User: The target is a DUF4258 domain-containing protein.

Target sequence: MKLLFSRHALEKMRERKISVEEVKKTISSGETIKEYRHDKPFPSRLVLGFPEGRPLHVVLAEDPEGVKYIITVYEPDPSLWEDGFRRRKKT

Starting minibinder: QLLSKKEFKRDLKKNKSFVISKKLGASEKDFEKIAKLFKKYKKDGPLFLFTVLKIIGNAGAKSIRLDKKSEEPVFEMENGDEIYVPLKDN

All structures and binding effects here are predicted from modelled interfaces, not measured.

How does the binder's Glu82→Lys/Val85→Leu variant bind compared with the starting design?

Reply: It is predicted to bind more weakly. Originally, Glu82 forms a salt bridge with target Lys2, and Val85 rests against target Leu10. Lysine may repel Lys2, but the candidate has no reliable pose, and the mutations' effects cannot be separated.

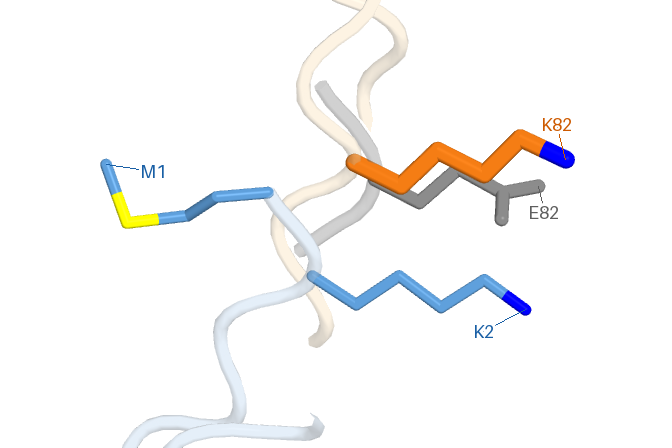
Glu82→Lys, with the old side chain gray, the new one orange, and target Met1 and Lys2 blue. Here and below, any dashes link polar atoms that lie close in one sampled model; the text counts only contacts that most of the models share.

User: Would you expect Ile55→Leu to destabilise the complex?

Reply: No, predicted stability stays about level. Ile55, in the binder's fourth helix, contacts target Leu10, Met13 and Arg14. Leucine keeps only Leu10, while binder Pro86 gains target Phe5, perhaps compensating. Ile55 stays.

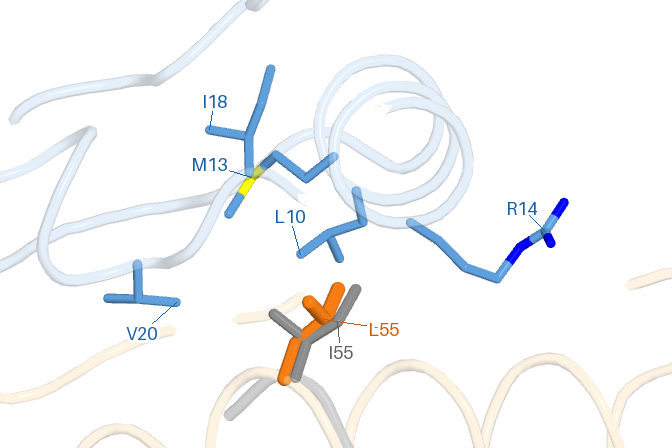
Ile55→Leu beside target Leu10, Met13 and Arg14.

User: True or false: Phe48→Gln/Asn79→Met would boost affinity.

Reply: False; predicted affinity falls sharply. Phe48, also in the fourth helix, lies against target Arg7 and Leu10, whereas the binder's loop residue Asn79 only grazes target Lys24. Losing the aromatic ring is a plausible cause, though this pair doesn't isolate it and the new contacts are uncertain.

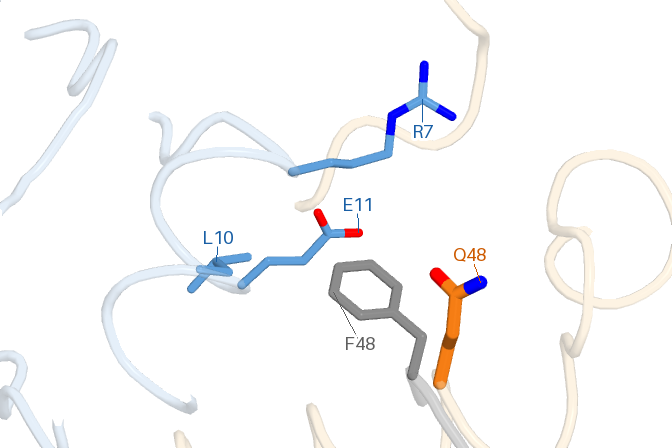
Phe48→Gln laid onto the earlier design's pose, near target Arg7, Leu10 and Glu11.

User: Describe how Asp81→Pro/Glu82→Asp binds compared with the best design so far.

Reply: Modelled binding is weaker, with no dependable pose. In the binder's third strand, Asp81 hydrogen-bonds to target Met1's backbone and pairs with target Lys24, while Glu82 makes backbone hydrogen bonds with target Met1 and Leu3. Proline removes a charge and could distort this strand pairing; the shorter aspartate might also reach target Lys2 less easily.

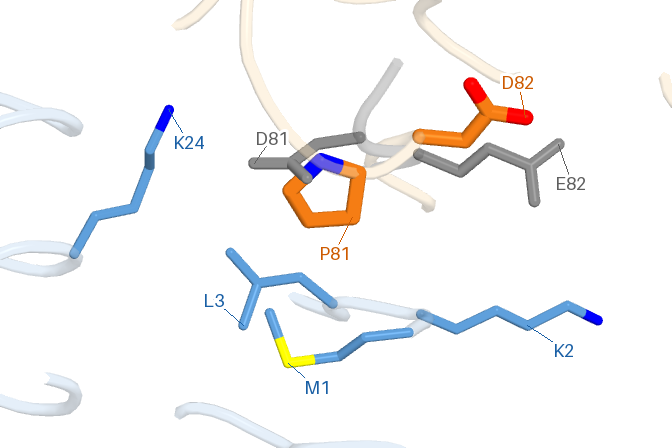
Asp81→Pro/Glu82→Asp with target Met1, Lys2, Leu3 and Lys24.

User: Would Val85→Ile destabilise the complex?

Reply: No, stability is expected to be similar. Valine sits against target Leu10, which isoleucine only brushes despite its extra carbon, and binder Tyr84 picks up target Lys2. The strand seems to tolerate another branched hydrophobe without benefiting, so valine remains.

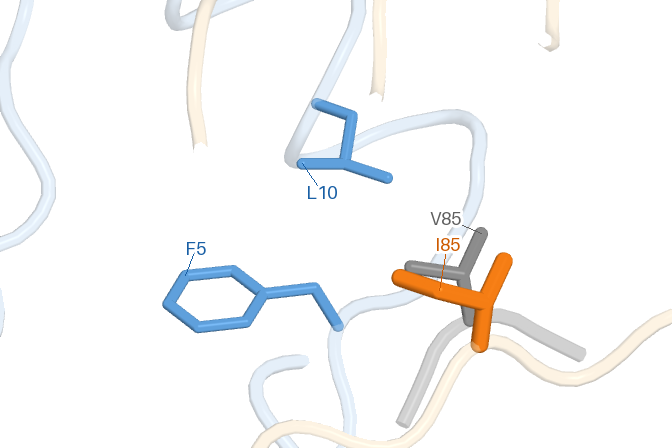
Val85→Ile near target Phe5 and Leu10.

User: True or false: Tyr41→Asp/Ala59→Phe would raise affinity.

Reply: False; computed affinity drops. Tyr41, in the third helix, contacts target Arg7 and hydrogen-bonds to target Glu11, while Ala59, in the fourth, meets target Val20. Aspartate might repel Glu11 and phenylalanine might crowd Val20, but the candidate cannot be placed well enough to tell.

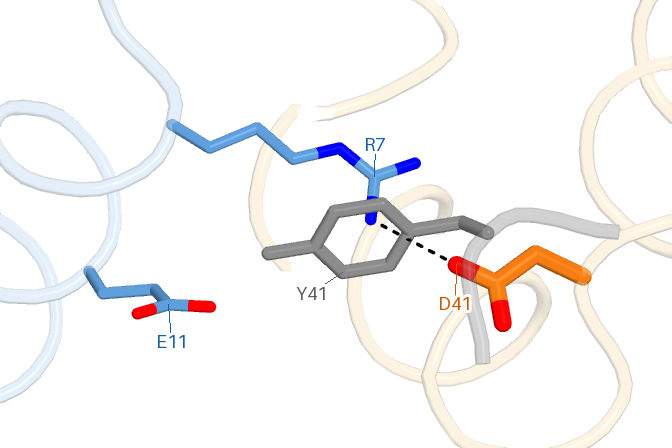
Tyr41→Asp beside target Arg7 and Glu11.

User: How does Phe48→Ile compare with the best design so far?

Reply: It is predicted to bind far more weakly, and its placement is unresolved. Isoleucine is still hydrophobic, which suggests that target Arg7 and Leu10 favor the reach and flat face of phenylalanine's ring.

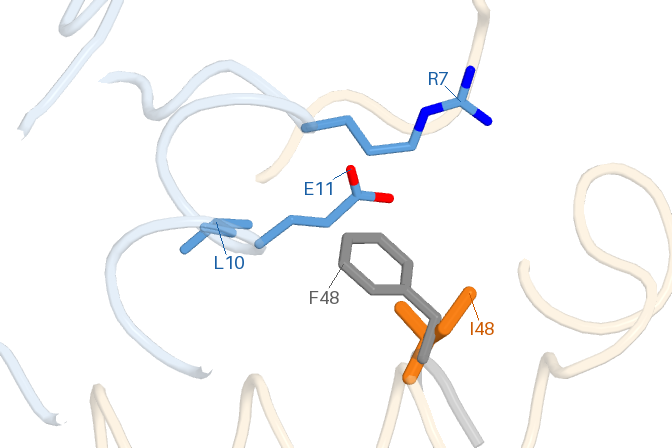
Phe48→Ile with target Arg7, Leu10 and Glu11.

User: Would you expect Val85→Trp/Pro86→Trp to destabilise the complex?

Reply: Yes, the prediction is a large destabilisation. Val85 and Pro86 fit against target Leu10 and Leu4, respectively. No credible arrangement emerges for the tryptophans; either or both may be too bulky where the binder and target strands pair.

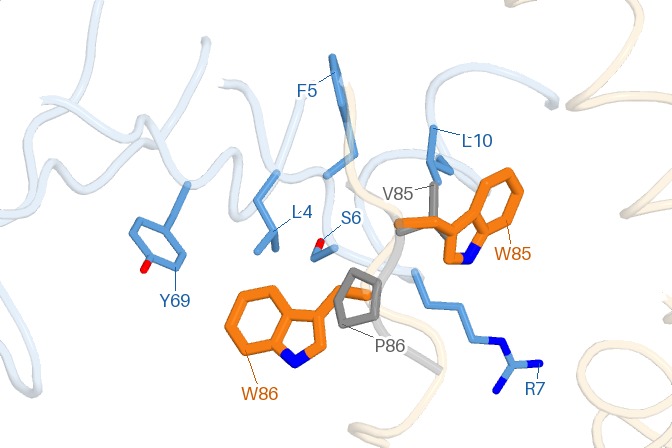
Val85→Trp/Pro86→Trp among target Leu4, Phe5, Arg7, Leu10 and Tyr69.

User: True or false: Asn79→Gln would improve affinity.

Reply: False; predicted affinity stays about level. Both neutral amides merely skim target Lys24, so extra length alone seems to offer nothing in this loop. The starting design remains the best so far.

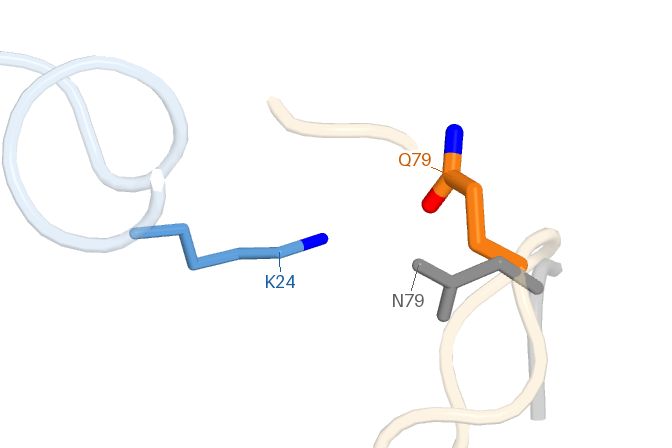
Asn79→Gln near target Lys24.

User: Describe how Ala59→Phe binds on its own.

Reply: It is expected to bind more weakly than the starting design. Alanine's methyl group tucks against target Val20, where a ring may not fit, although the new geometry is uncertain. This mutation could therefore account for the loss seen when it accompanies Tyr41→Asp.

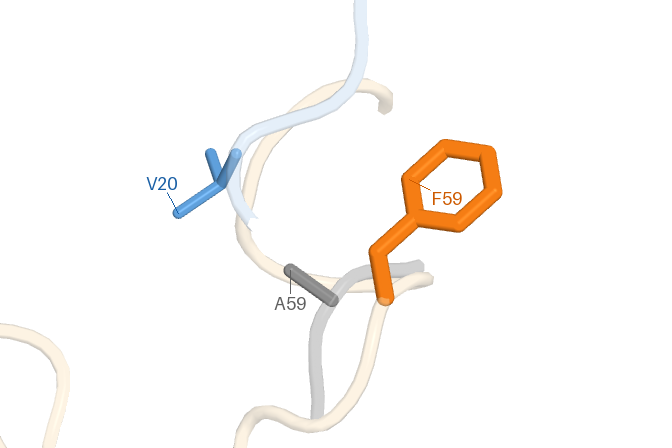
Ala59→Phe beside target Val20.

User: Is Ile55→Met likely to destabilise the complex?

Reply: No, modelled stability hardly changes. Flexible methionine keeps target Met13 and Arg14 and trades Leu10 for Val20. That looks like an even exchange of hydrophobic contacts, and it is not carried forward.

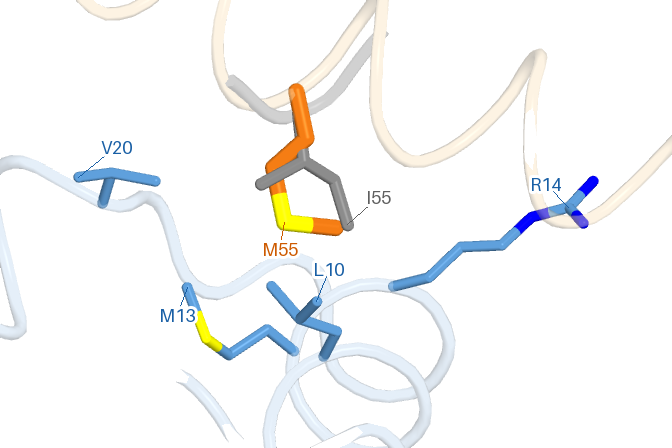
Ile55→Met with target Leu10, Met13, Arg14 and Val20.

User: True or false: Thr51→Glu/Asp81→Tyr would boost affinity.

Reply: False; computed affinity falls steeply, and no trustworthy pose remains. Thr51, in the fourth helix, leans on target Arg14. Glutamate might fit poorly there despite its complementary charge, while tyrosine cannot keep Asp81's salt bridge to target Lys24. Either could be responsible.

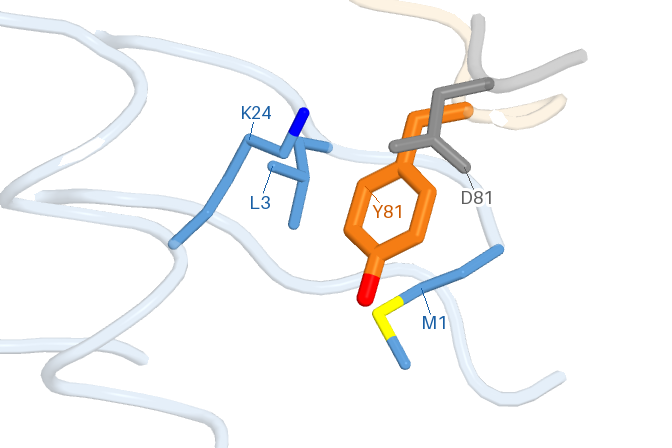
Asp81→Tyr near target Met1, Leu3 and Lys24.

User: How does Thr51→Lys bind relative to the best design so far?

Reply: More weakly, by prediction. A compact side chain touching target Arg14 becomes a long, positive one. Repulsion or crowding could explain the loss, though lysine's own contacts are undetermined.

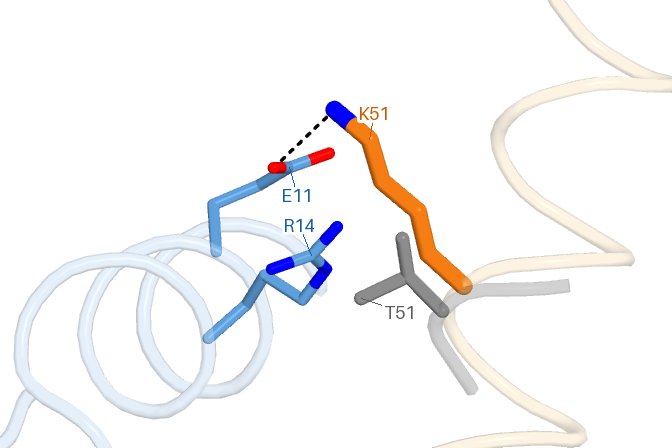
Thr51→Lys beside target Glu11 and Arg14.

User: Would you expect Ile55→Glu to destabilise the complex?

Reply: Yes, it is predicted to be much less stable. The candidate has no settled pose, but putting a charge where isoleucine meets target Leu10 and Met13 probably carries a cost in shedding water that nearby Arg14 cannot repay.

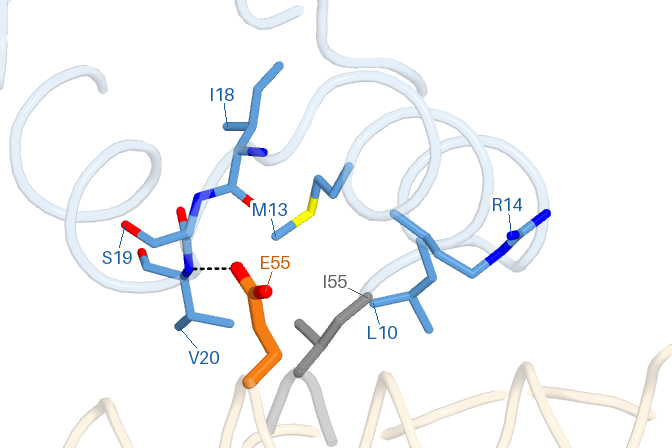
Ile55→Glu among target Leu10, Met13, Arg14 and Val20.

User: True or false: Glu82→Met would increase affinity.

Reply: False; expected affinity is about the same, so Glu82 stays. Methionine loses the packing and salt bridge with target Lys2 but retains the backbone hydrogen bonds to target Met1 and Leu3. Strand pairing apparently matters more here than the charge pair.

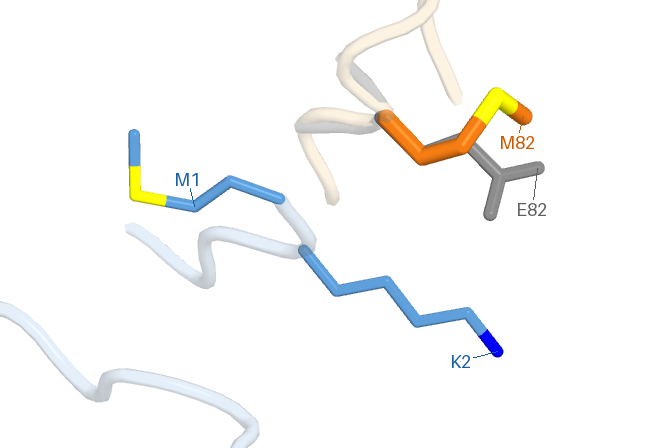
Glu82→Met with target Met1 and Lys2.

User: Describe how Asn79→Asp binds compared with the best design so far.

Reply: It is predicted to bind more tightly. A glancing contact with target Lys24 becomes a salt bridge. Binder Asp81 also settles against that lysine, and binder Tyr84 against target Lys2. Since aspartate is about asparagine's size and neutral glutamine makes little difference, charge is the likely reason. This candidate becomes the best design so far.

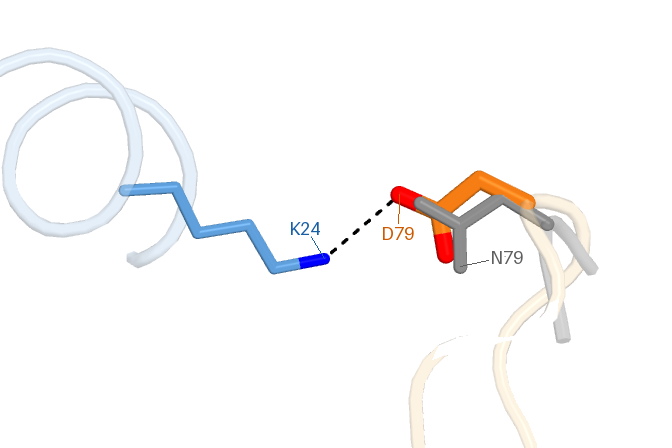
Asn79→Asp beside target Lys24.

User: Would adding Lys42→Thr/Ile55→Asn destabilise that complex?

Reply: No, the prediction is a large stabilisation. In a binder loop, Lys42 has no lasting target contact, whereas threonine rests on target Arg7. Asn55 exchanges isoleucine's packing for hydrogen bonds to the backbone of target Ile18 and Val20, plus contact with Ser19. A neutral amide can both donate and accept hydrogen bonds, which may suit this backbone where glutamate does not.

Binder Tyr41 also gains a backbone hydrogen bond with target Arg7, binder Phe48 shifts from Arg7 to target Glu11 and Arg14, and binder Asp81 loses its packing against target Lys24. Neither mutation can be credited alone, and both are carried forward.

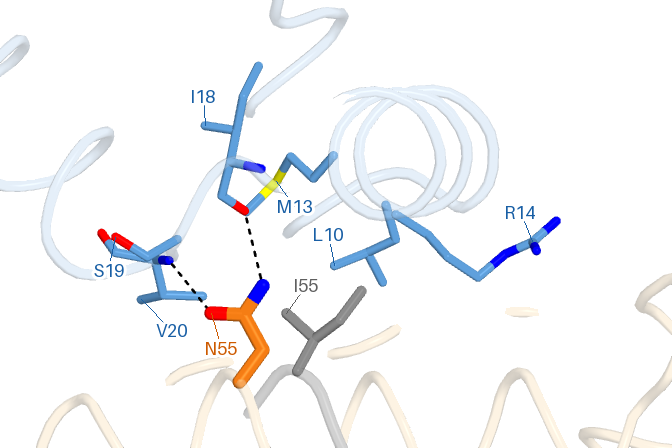
Ile55→Asn with target Met13, Arg14, Ile18, Ser19 and Val20.

User: True or false: adding Pro86→Arg would boost affinity.

Reply: True, predicted affinity goes up. Arginine keeps proline's contact with target Leu4 and adds backbone hydrogen bonds with target Phe5 and Arg7. Proline lacks a backbone NH, so the gain may come from longer strand pairing more than from arginine's charge.

Elsewhere, binder Asp89 forms a salt bridge with target Arg7, and binder Ala59 and Asp81 gain packing with target Glu21 and Lys24, respectively. Binder Ile83 and Tyr84 lose theirs with target Leu3 and Lys2. The mutation is kept.

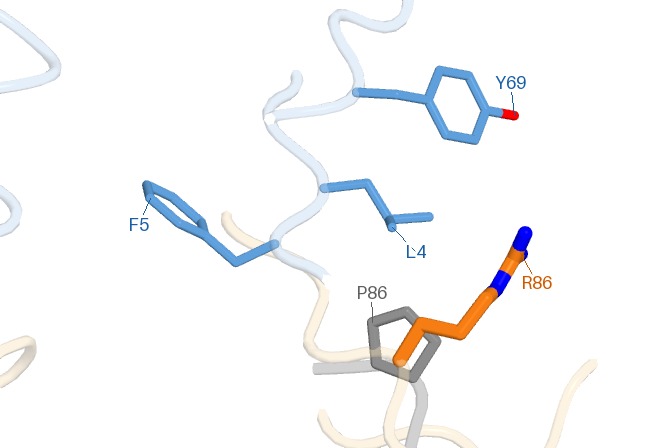
Pro86→Arg near target Leu4, Phe5 and Tyr69.

User: Which design is best overall, and what does this target want from a binder?

Reply: The best carries Lys42→Thr/Ile55→Asn/Asn79→Asp/Pro86→Arg. It is predicted to bind far better than the start, with a confidently modelled interface.

Final sequence: QLLSKKEFKRDLKKNKSFVISKKLGASEKDFEKIAKLFKKYTKDGPLFLFTVLKNIGNAGAKSIRLDKKSEEPVFEMEDGDEIYVRLKDN

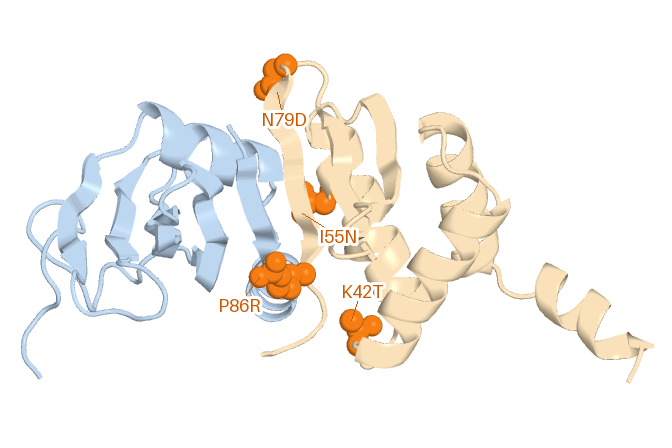
The whole final complex, with the target pale blue, the binder pale orange, and side chains that differ from the start as orange spheres.

The predictions favor a binder strand, residues 82 to 86, paired with the target's backbone from Met1 to Arg7. Position 82 accepts glutamate or methionine, 85 suits valine or isoleucine, and 86 does better with arginine, probably for its backbone NH. Binder Ile83 and Tyr84 cover target Phe5 and Leu4. Acidic residues flank this stretch: Asp79 and Asp81 face target Lys24, and Asp89 faces target Arg7.

On the binder's fourth helix, they favor an aromatic ring at 48, compact threonine at 51 and small alanine at 59. Asparagine at 55, bonding to the target's backbone, is favored together with threonine at loop position 42.

They argue against losing the ring at 48, or placing lysine at 51, glutamate at 55 or a bulky ring at 59. Proline or tyrosine at 81, lysine at 82 and tryptophans at 85 and 86 also look unfavorable, though that evidence comes only from paired mutations.